# Mutations in a nanobody against UPF0235 protein TBH_C2607

The target was UPF0235 protein TBH_C2607 from *Thiolapillus brandeum*.

Target sequence: MSSSWYRTDGEDLLLFIRVQPRSSKDGFAEVMENVRKLRIKAAPVDGKANNHLIRYLSKRLGIPKSRIQVETGHTSRNKRIRLKGLHKLPDDLD

Starting nanobody (VHH), numbered sequentially rather than by an antibody scheme: QVQLQESGGGLVQPGGSLRLSCAASGTTIGLSIMGWYRQAPGKERELVASINFDGSIKYAESVEGRFTISRDNVKNTLYLQMNSLKPEDTAMYYCRDIFLESWGQGTQVTVSS

Folding the sequences together gives this model.
């Protein structure tokens, strides 16, 4: 399964996300040039934004935080995120 | 840490061809957005070609039909085949990981008139 901003990799999904920090609310926004914007309320400080991102995704997707890995972009707003053992996103994100 | 090393530049006559290579480490180019940029003396760096992780490709209008971007995901290497070269193609050419916002050091291409 593939889309303009996510793709399958074996048993996992890879998401290509651009994080927009300091937003009024957490939530997915538009796709631009094959990267999905994701608004987060957290400030862009150190690793705290990544922890907030993982918590949001865990809640939004209904999977444990241990199945969510930031593979690249730890210090960048553009991040590749691995969702372990997930084959499909919720329909409102597909 | 992303490292991008360009090679394959040189001096070539108008109408000639060159193939640029960009060896990457610290990134997986098949899972990123990769591109070639160029900068002529006194000008701004401009996008020449890009390839997305889904394989979709974009070219600058000035090079379309003459240049071909490609990648080898096994060797983790990005390529730019440059055909029908013109003096105005003279520039420093840079490999970029657009997704991670990282630059290579560049390789010079000079097309003699």

All structures and binding effects described here were computed, and none was measured.

## Variant 1: F99→W

The starting nanobody served as the first template. Its CDR3 residue F99, here changed to tryptophan, lay against target F16, V35, N78, K79 and R80, all in strands, and made a backbone hydrogen bond to N78.

The variant was predicted to bind worse than the template. It could not be placed reliably on the target, so the contacts of W99 were unknown. The indole may have been too large for the space that held the phenyl ring.

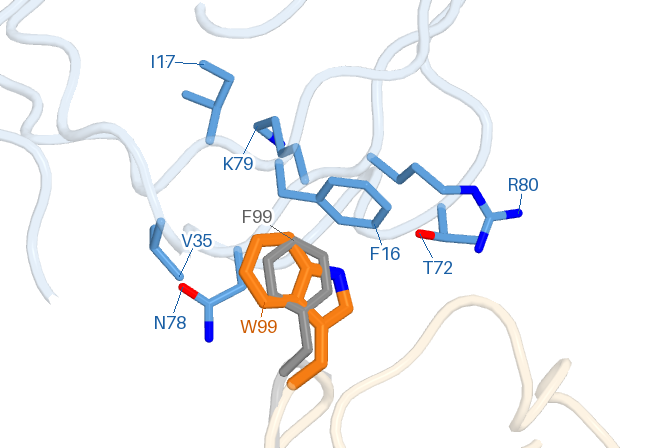
F99→W is shown with target F16, V35, N78 and R80, with the old side chain in gray, the new one in orange and target residues in blue. The close-ups each come from a single predicted structure, whose polar contacts are dashed; the text counts only contacts that most of the models share.

## Variant 2: F99→L

Leucine replaced binder F99, removing the aromatic ring that contacted target F16, V35 and the N78–R80 segment while keeping the position hydrophobic.

The result was a much poorer predicted binder, with no dependable model of the complex. Hydrophobicity alone appeared insufficient, perhaps because a shorter, branched side chain cannot cover the same surface as a flat ring.

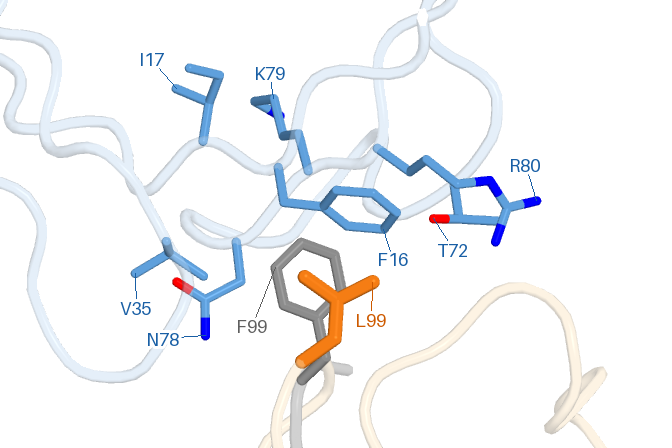
F99→L is shown among target F16, V35, N78, K79 and R80.

## Variant 3: N52→T/F99→W

This variant paired a CDR2 mutation with tryptophan at position 99. In the template, binder N52 rested against and hydrogen-bonded to the target loop residue N34, while F99 occupied the site beside target F16 and V35.

The pair was predicted to bind far worse, and its placement was uncertain. The loss exceeded that of F99→W alone, suggesting an added cost from the β-branched threonine, although N52→T was not examined by itself.

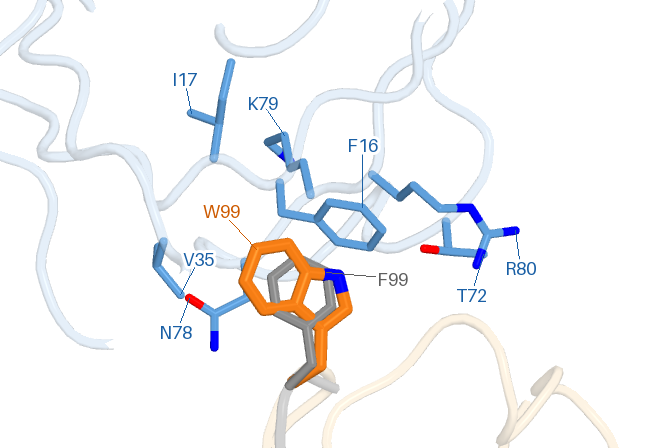
The F99→W mutation of this variant is shown with target F16, V35, N78 and R80.

## Variant 4: F99→Y

Tyrosine added a hydroxyl to the tip of binder F99, the ring that sat against target F16, V35 and N78–R80.

Despite the small chemical change, this was a far poorer predicted binder than the template. No reliable binding geometry emerged. The hydroxyl may have lacked room, or been buried without a hydrogen-bond partner to compensate for the water it lost.

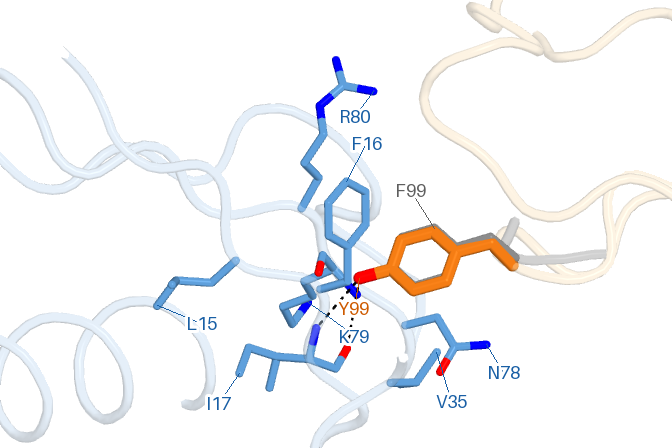
F99→Y is shown near target L15, F16, I17, V35 and N78–R80.

## Variant 5: F53→N

Binder F53 in CDR2 was changed to asparagine. The phenylalanine had contacted target F16 and N34, and its backbone had hydrogen-bonded to target R7.

The variant was predicted to bind about as well as the template, which was retained. N53 kept the backbone bond and the contact with F16 but no longer lay against N34. The phenyl ring therefore seemed to add little that a smaller polar residue could not supply.

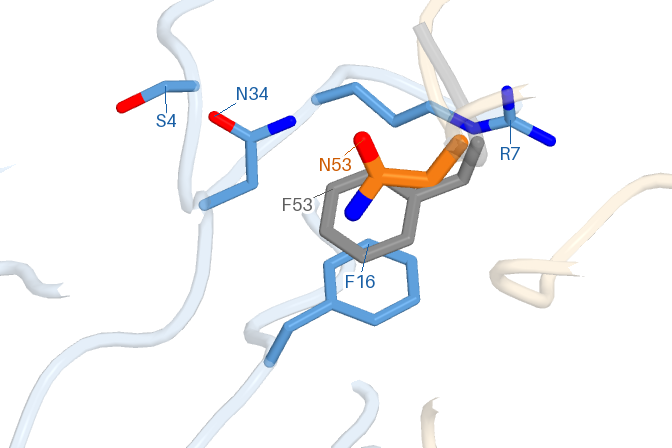
F53→N is shown with target S4, R7, F16 and N34.

## Variant 6: L31→F

In CDR1, phenylalanine replaced binder L31. The leucine had nestled against target R7, L14 and R80 and made a backbone hydrogen bond to R80.

This mutation gave a poorer predicted binder whose position on the target was unresolved. A site formed by a leucine and two arginines, whose stems are aliphatic, can suit a nonpolar group, but the rigid ring was possibly too bulky for it.

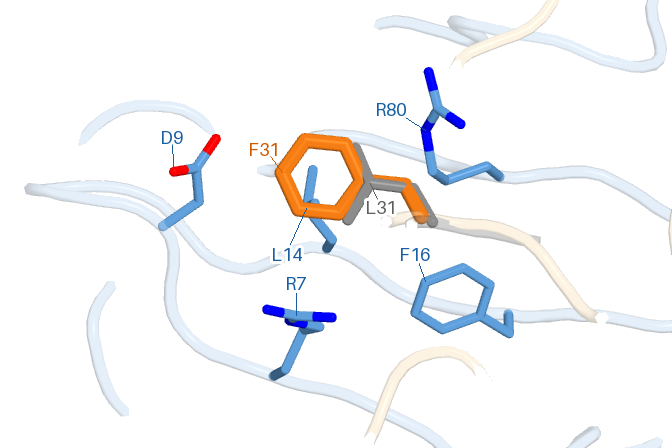
L31→F is shown with target R7, D9, L14, F16 and R80.

## Variant 7: L31→P

Proline was introduced at binder position 31, where leucine had touched target R7 and L14 and engaged R80 through both packing and a backbone hydrogen bond.

The variant was predicted to bind much worse, and no trustworthy contacts could be assigned. Proline lacks an amide hydrogen and restricts the backbone, so it may have distorted CDR1 as well as removing the reach of the leucine.

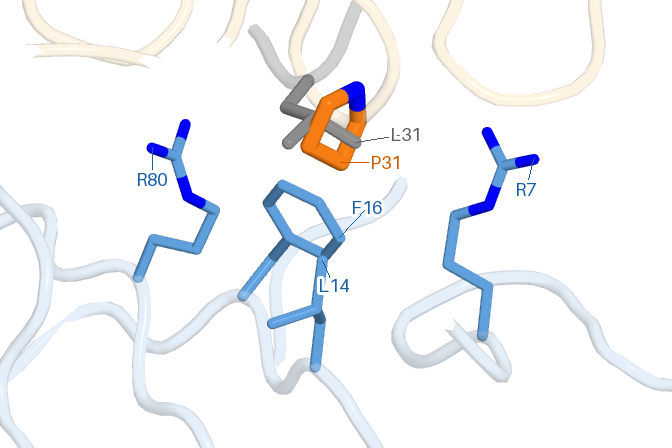
L31→P is shown beside target R7, L14, F16 and R80.

## Variant 8: N52→S

Binder N52, which leaned on target N34 and hydrogen-bonded to it, was shortened to serine.

This variant was a much better predicted binder and became the template. S52 kept the hydrogen bond to N34 without the accompanying packing. The contacts alone did not explain so large a gain, although a smaller side chain might have let CDR2 settle more easily against the target loop.

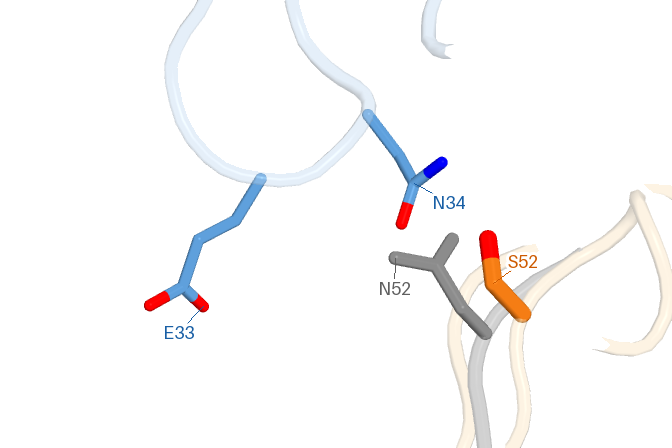
N52→S is shown with target E33 and N34.

## Variant 9: L31→T

On the N52→S template, threonine replaced binder L31, which still contacted target R7, L14 and R80 and bonded to R80 through its backbone.

The mutant was predicted to bind far worse. T31 touched L14 and R80 and hydrogen-bonded to R80, but the original backbone bond and the packing against R7 were gone. Binder G30 gained a backbone hydrogen bond to target R7. The new polar contacts apparently could not make up for the nonpolar surface and backbone geometry of leucine.

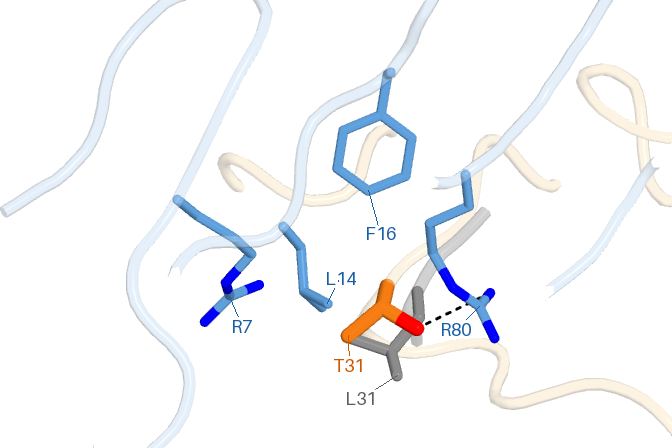
L31→T is shown among target R7, L14, F16 and R80.

## Variant 10: F99→W

Tryptophan was placed at binder position 99 again, now alongside S52. In this template F99 retained its contacts with target F16, V35 and N78–R80.

A much poorer predicted binder resulted, with no well-defined arrangement on the target. The change in CDR2 had evidently not made the site any more tolerant of a larger ring.

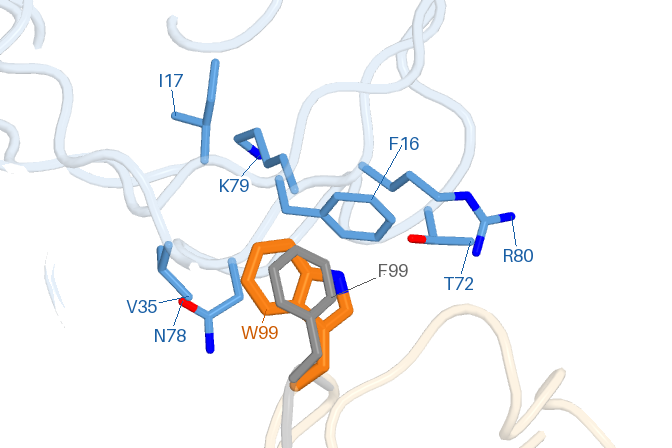
F99→W is shown with target F16, I17, V35, T72 and N78–R80.

## Variant 11: F99→V/E101→D

Two CDR3 side chains were shortened together. Binder F99 had filled the site at target F16, V35 and N78–R80. Binder E101, salt-bridged to target R18 in the starting design, only grazed R18, S76 and N78 in this template.

The double mutant was predicted to bind much worse and could not be positioned with confidence. Loss of the ring was a plausible cause, given F99→L, but this variant did not separate the two mutations.

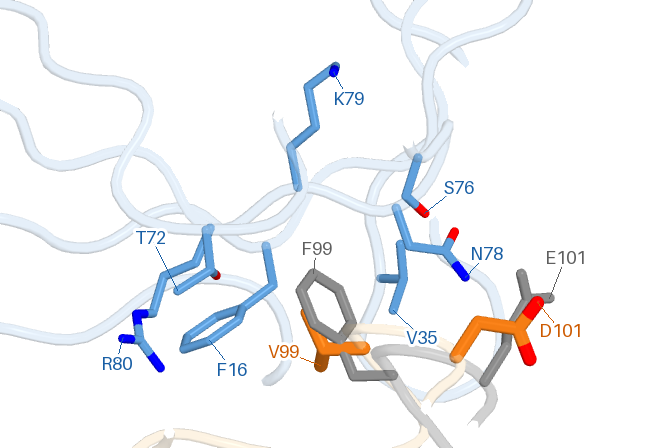
F99→V/E101→D is shown with target F16, V35, T72, S76 and N78–R80.

## Variant 12: L31→Q/L100→D

Two binder leucines were made polar. L31 had lain against target R7, L14 and R80, whereas L100 in CDR3 had made only marginal contact with target T72.

The combination was a far poorer predicted binder. Q31 kept the backbone bond to R80 and hydrogen-bonded to target D9, but lost the packing of leucine. D100 made no persistent contact, and binder G30 gained a backbone bond to target R7. As with L31→T, hydrogen bonds seemed a poor exchange for nonpolar contact, though D100 may also have contributed.

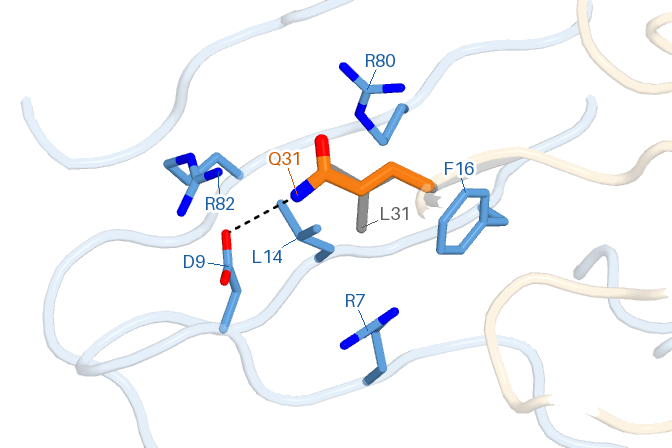
The L31→Q mutation is shown with target R7, D9, L14, R80 and R82.

## Variant 13: I33→Y/F99→I

Binder I33 in CDR1, which just brushed target E33, N34 and V35, became tyrosine. At the same time, isoleucine replaced the F99 ring beside target F16, V35 and N78–R80.

This variant was predicted to bind far worse than the template. Its modelled complex was too uncertain to interpret. The result agreed with the other replacements of F99 and left the effect of Y33 unknown.

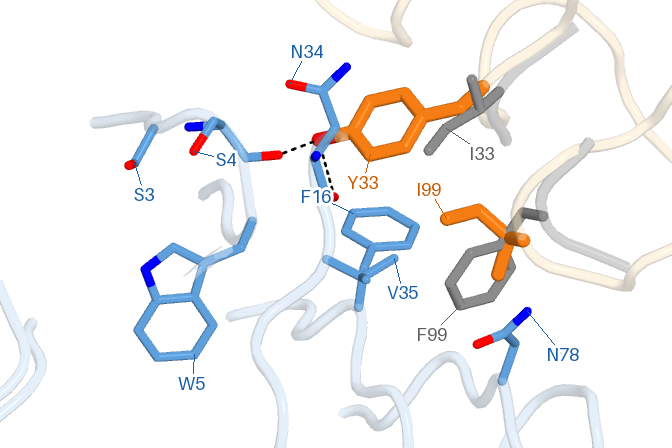
I33→Y/F99→I is shown with target S3, S4, W5, F16, N34, V35 and N78.

## Variant 14: G30→R

Arginine replaced binder G30, a CDR1 residue in only faint contact with target R7.

The variant was a comparable predicted binder, and the mutation was not carried forward. R30 formed a salt bridge with target D9 but also brought its positive charge close to target R7. The attraction and repulsion may have roughly cancelled.

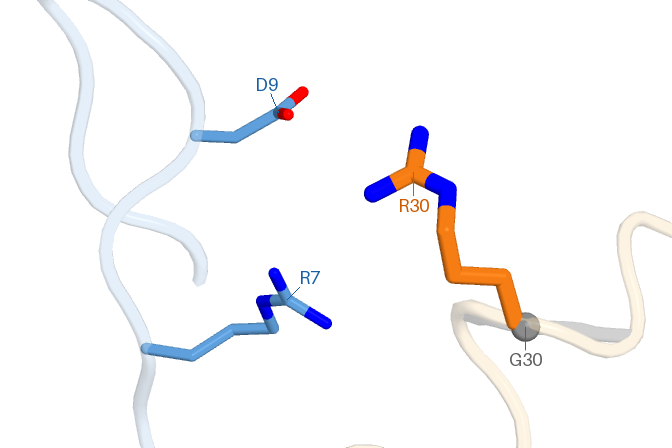
G30→R is shown with target R7 and D9.

## Variant 15: L31→I

Binder L31 was exchanged for its isomer, isoleucine. The leucine had contacted target R7, L14 and R80, with a backbone hydrogen bond to R80.

The isoleucine variant was predicted to bind worse. I31 touched the same target residues, but the backbone bond was absent. Branching next to the main chain may have disturbed that bond, while the retained nonpolar contact could explain why the loss was smaller than with threonine.

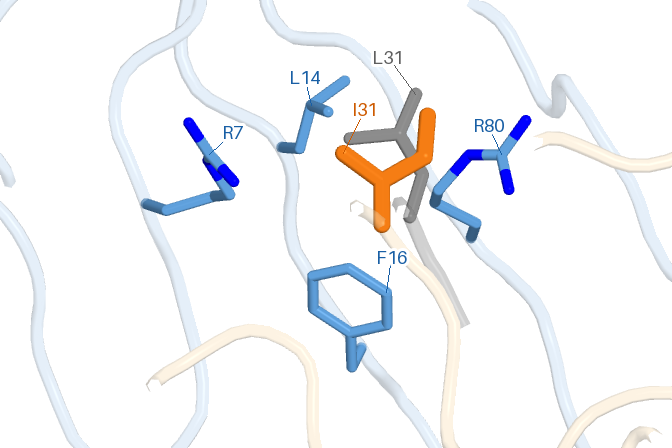
L31→I is shown next to target R7, L14, F16 and R80.

## Variant 16: F53→Y

Binder F53 was changed to tyrosine. In the N52→S template, it lay against target W5, R7, F16 and N34, and its backbone hydrogen-bonded to R7.

The variant was a better predicted binder, making N52→S/F53→Y the template. Y53 stayed against F16 and N34 and hydrogen-bonded to the backbone of target S4 and N34, although the contacts with W5 and R7 were no longer seen. Loops often leave main-chain groups free to pair, which probably gave the hydroxyl partners it may have lacked at position 99.

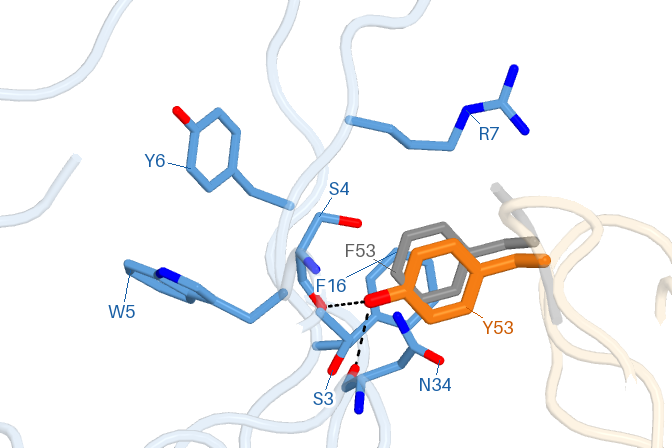
F53→Y is shown with target S3–R7, F16 and N34.

## Variant 17: F99→V

Valine alone was substituted for binder F99 on the N52→S/F53→Y template, where the ring still met target F16, V35 and N78–R80.

The nanobody was predicted to bind much worse and had no reliable orientation on the target. Valine was thus damaging even without E101→D, probably because it was too short to span the site.

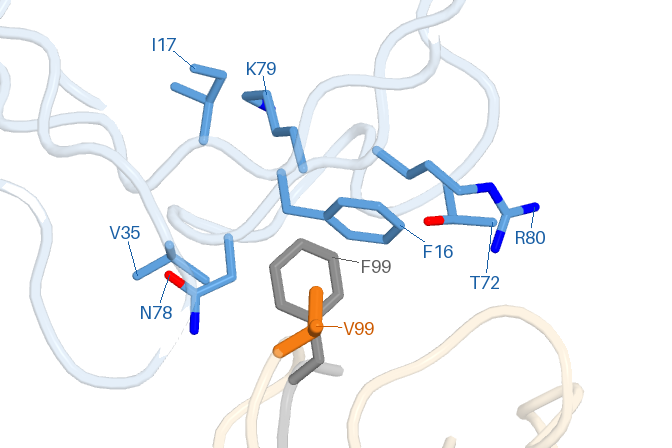
F99→V is shown among target F16, I17, V35 and N78–R80.

## Variant 18: D54→L/L100→E

This variant removed an acidic residue from CDR2 and added one to CDR3. Binder D54 had hydrogen-bonded to target S4 and N34, while binder L100 had only skimmed target T72, G73 and N78.

The pair was predicted to bind better, and both mutations entered the template. L54 rested against target S4, and E100 hydrogen-bonded to target T72. Binder Y53 traded its bond to the target S4 backbone for one to the W5 backbone and gained contact with Y6, while binder S52 lost its bond to target N34. The gain could have come from avoiding partial burial of a charge at position 54, from the new bond at position 100, or from the rearrangement around Y53. Neither mutation was tested alone.

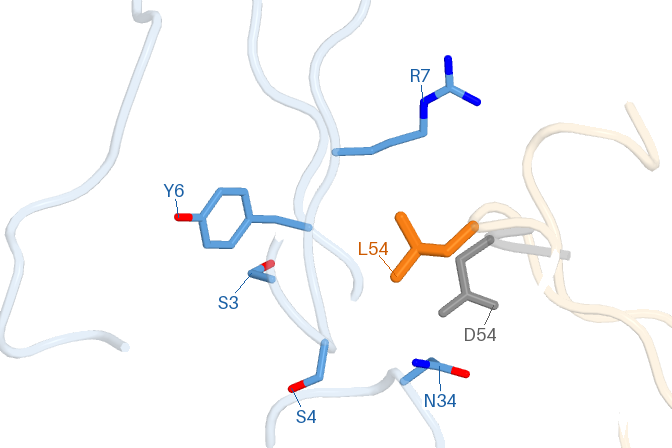
The D54→L mutation is shown with target S3, S4, Y6, R7 and N34.

## Variant 19: F99→I

On the template carrying N52→S/F53→Y/D54→L/L100→E, isoleucine replaced binder F99. The phenylalanine had kept its contacts with target F16, V35 and N78–R80, including the backbone bond to N78.

This was a far poorer predicted binder, and the template was retained. No credible binding geometry was obtained. Like leucine and valine, isoleucine presumably could not reproduce the flat shape and reach of the ring.

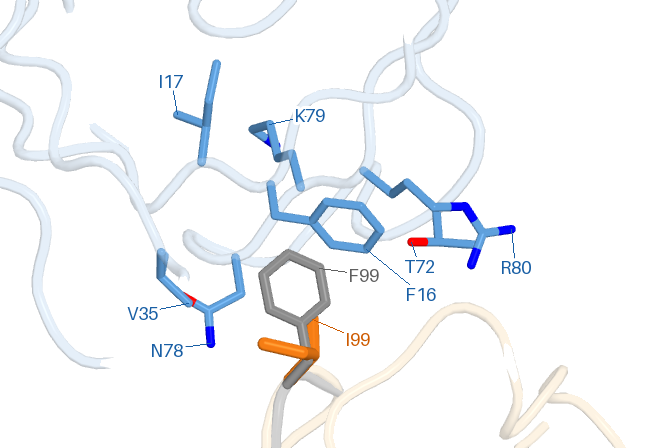
F99→I, laid onto the pose of the template, is shown with target F16, V35, T72 and N78–R80.

## Final design: N52→S/F53→Y/D54→L/L100→E

The best design overall was variant 18. It was predicted to bind far better than the starting nanobody, and its interface was modelled with confidence.

Final sequence: QVQLQESGGGLVQPGGSLRLSCAASGTTIGLSIMGWYRQAPGKERELVASISYLGSIKYAESVEGRFTISRDNVKNTLYLQMNSLKPEDTAMYYCRDIFEESWGQGTQVTVSS

Binder L31 and F99 kept their original contacts. Y53 lay against target W5, Y6, R7, F16 and N34, hydrogen-bonded to the backbone of W5 and N34, and bonded to R7 through its own backbone. Nearby, binder L54 touched target S4, S56 hydrogen-bonded to target N34, and K58 formed a salt bridge with target E33. In CDR3, E100 hydrogen-bonded to target T72 and E101 formed a salt bridge with target R18.

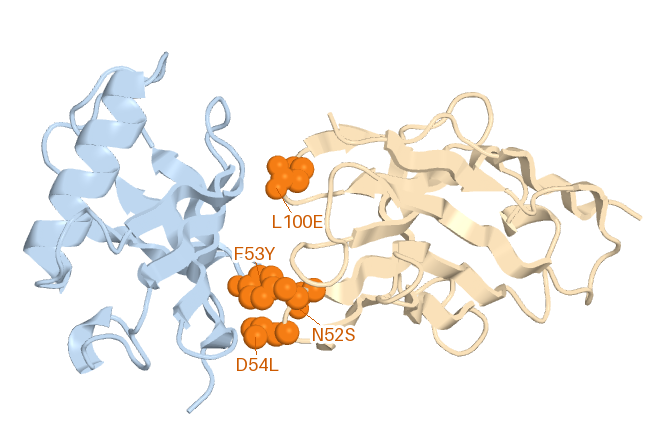
The whole final complex is shown with the target in pale blue, the binder in pale orange and the side chains that differ from the start as orange spheres.

## What the predictions favored

The predictions favored an interface carried by binder positions 31, 53 and 99. Position 99 called for phenylalanine against target F16, V35 and N78–R80, since larger, hydroxylated and aliphatic replacements all gave poorer predicted binders. Position 31 called for leucine, which combined nonpolar contact at target R7, L14 and R80 with a backbone bond to R80. Position 53 tolerated asparagine but did best with tyrosine, whose hydroxyl could reach the backbone of the target loops.

Around these residues, the predictions favored a small serine at position 52 and, as a pair, leucine at 54 with glutamate at 100. An arginine at position 30, near both target D9 and R7, brought no predicted benefit. The changes to avoid were replacements of F99 and aromatic, β-branched, polar or proline residues at position 31, even where they offered new hydrogen bonds.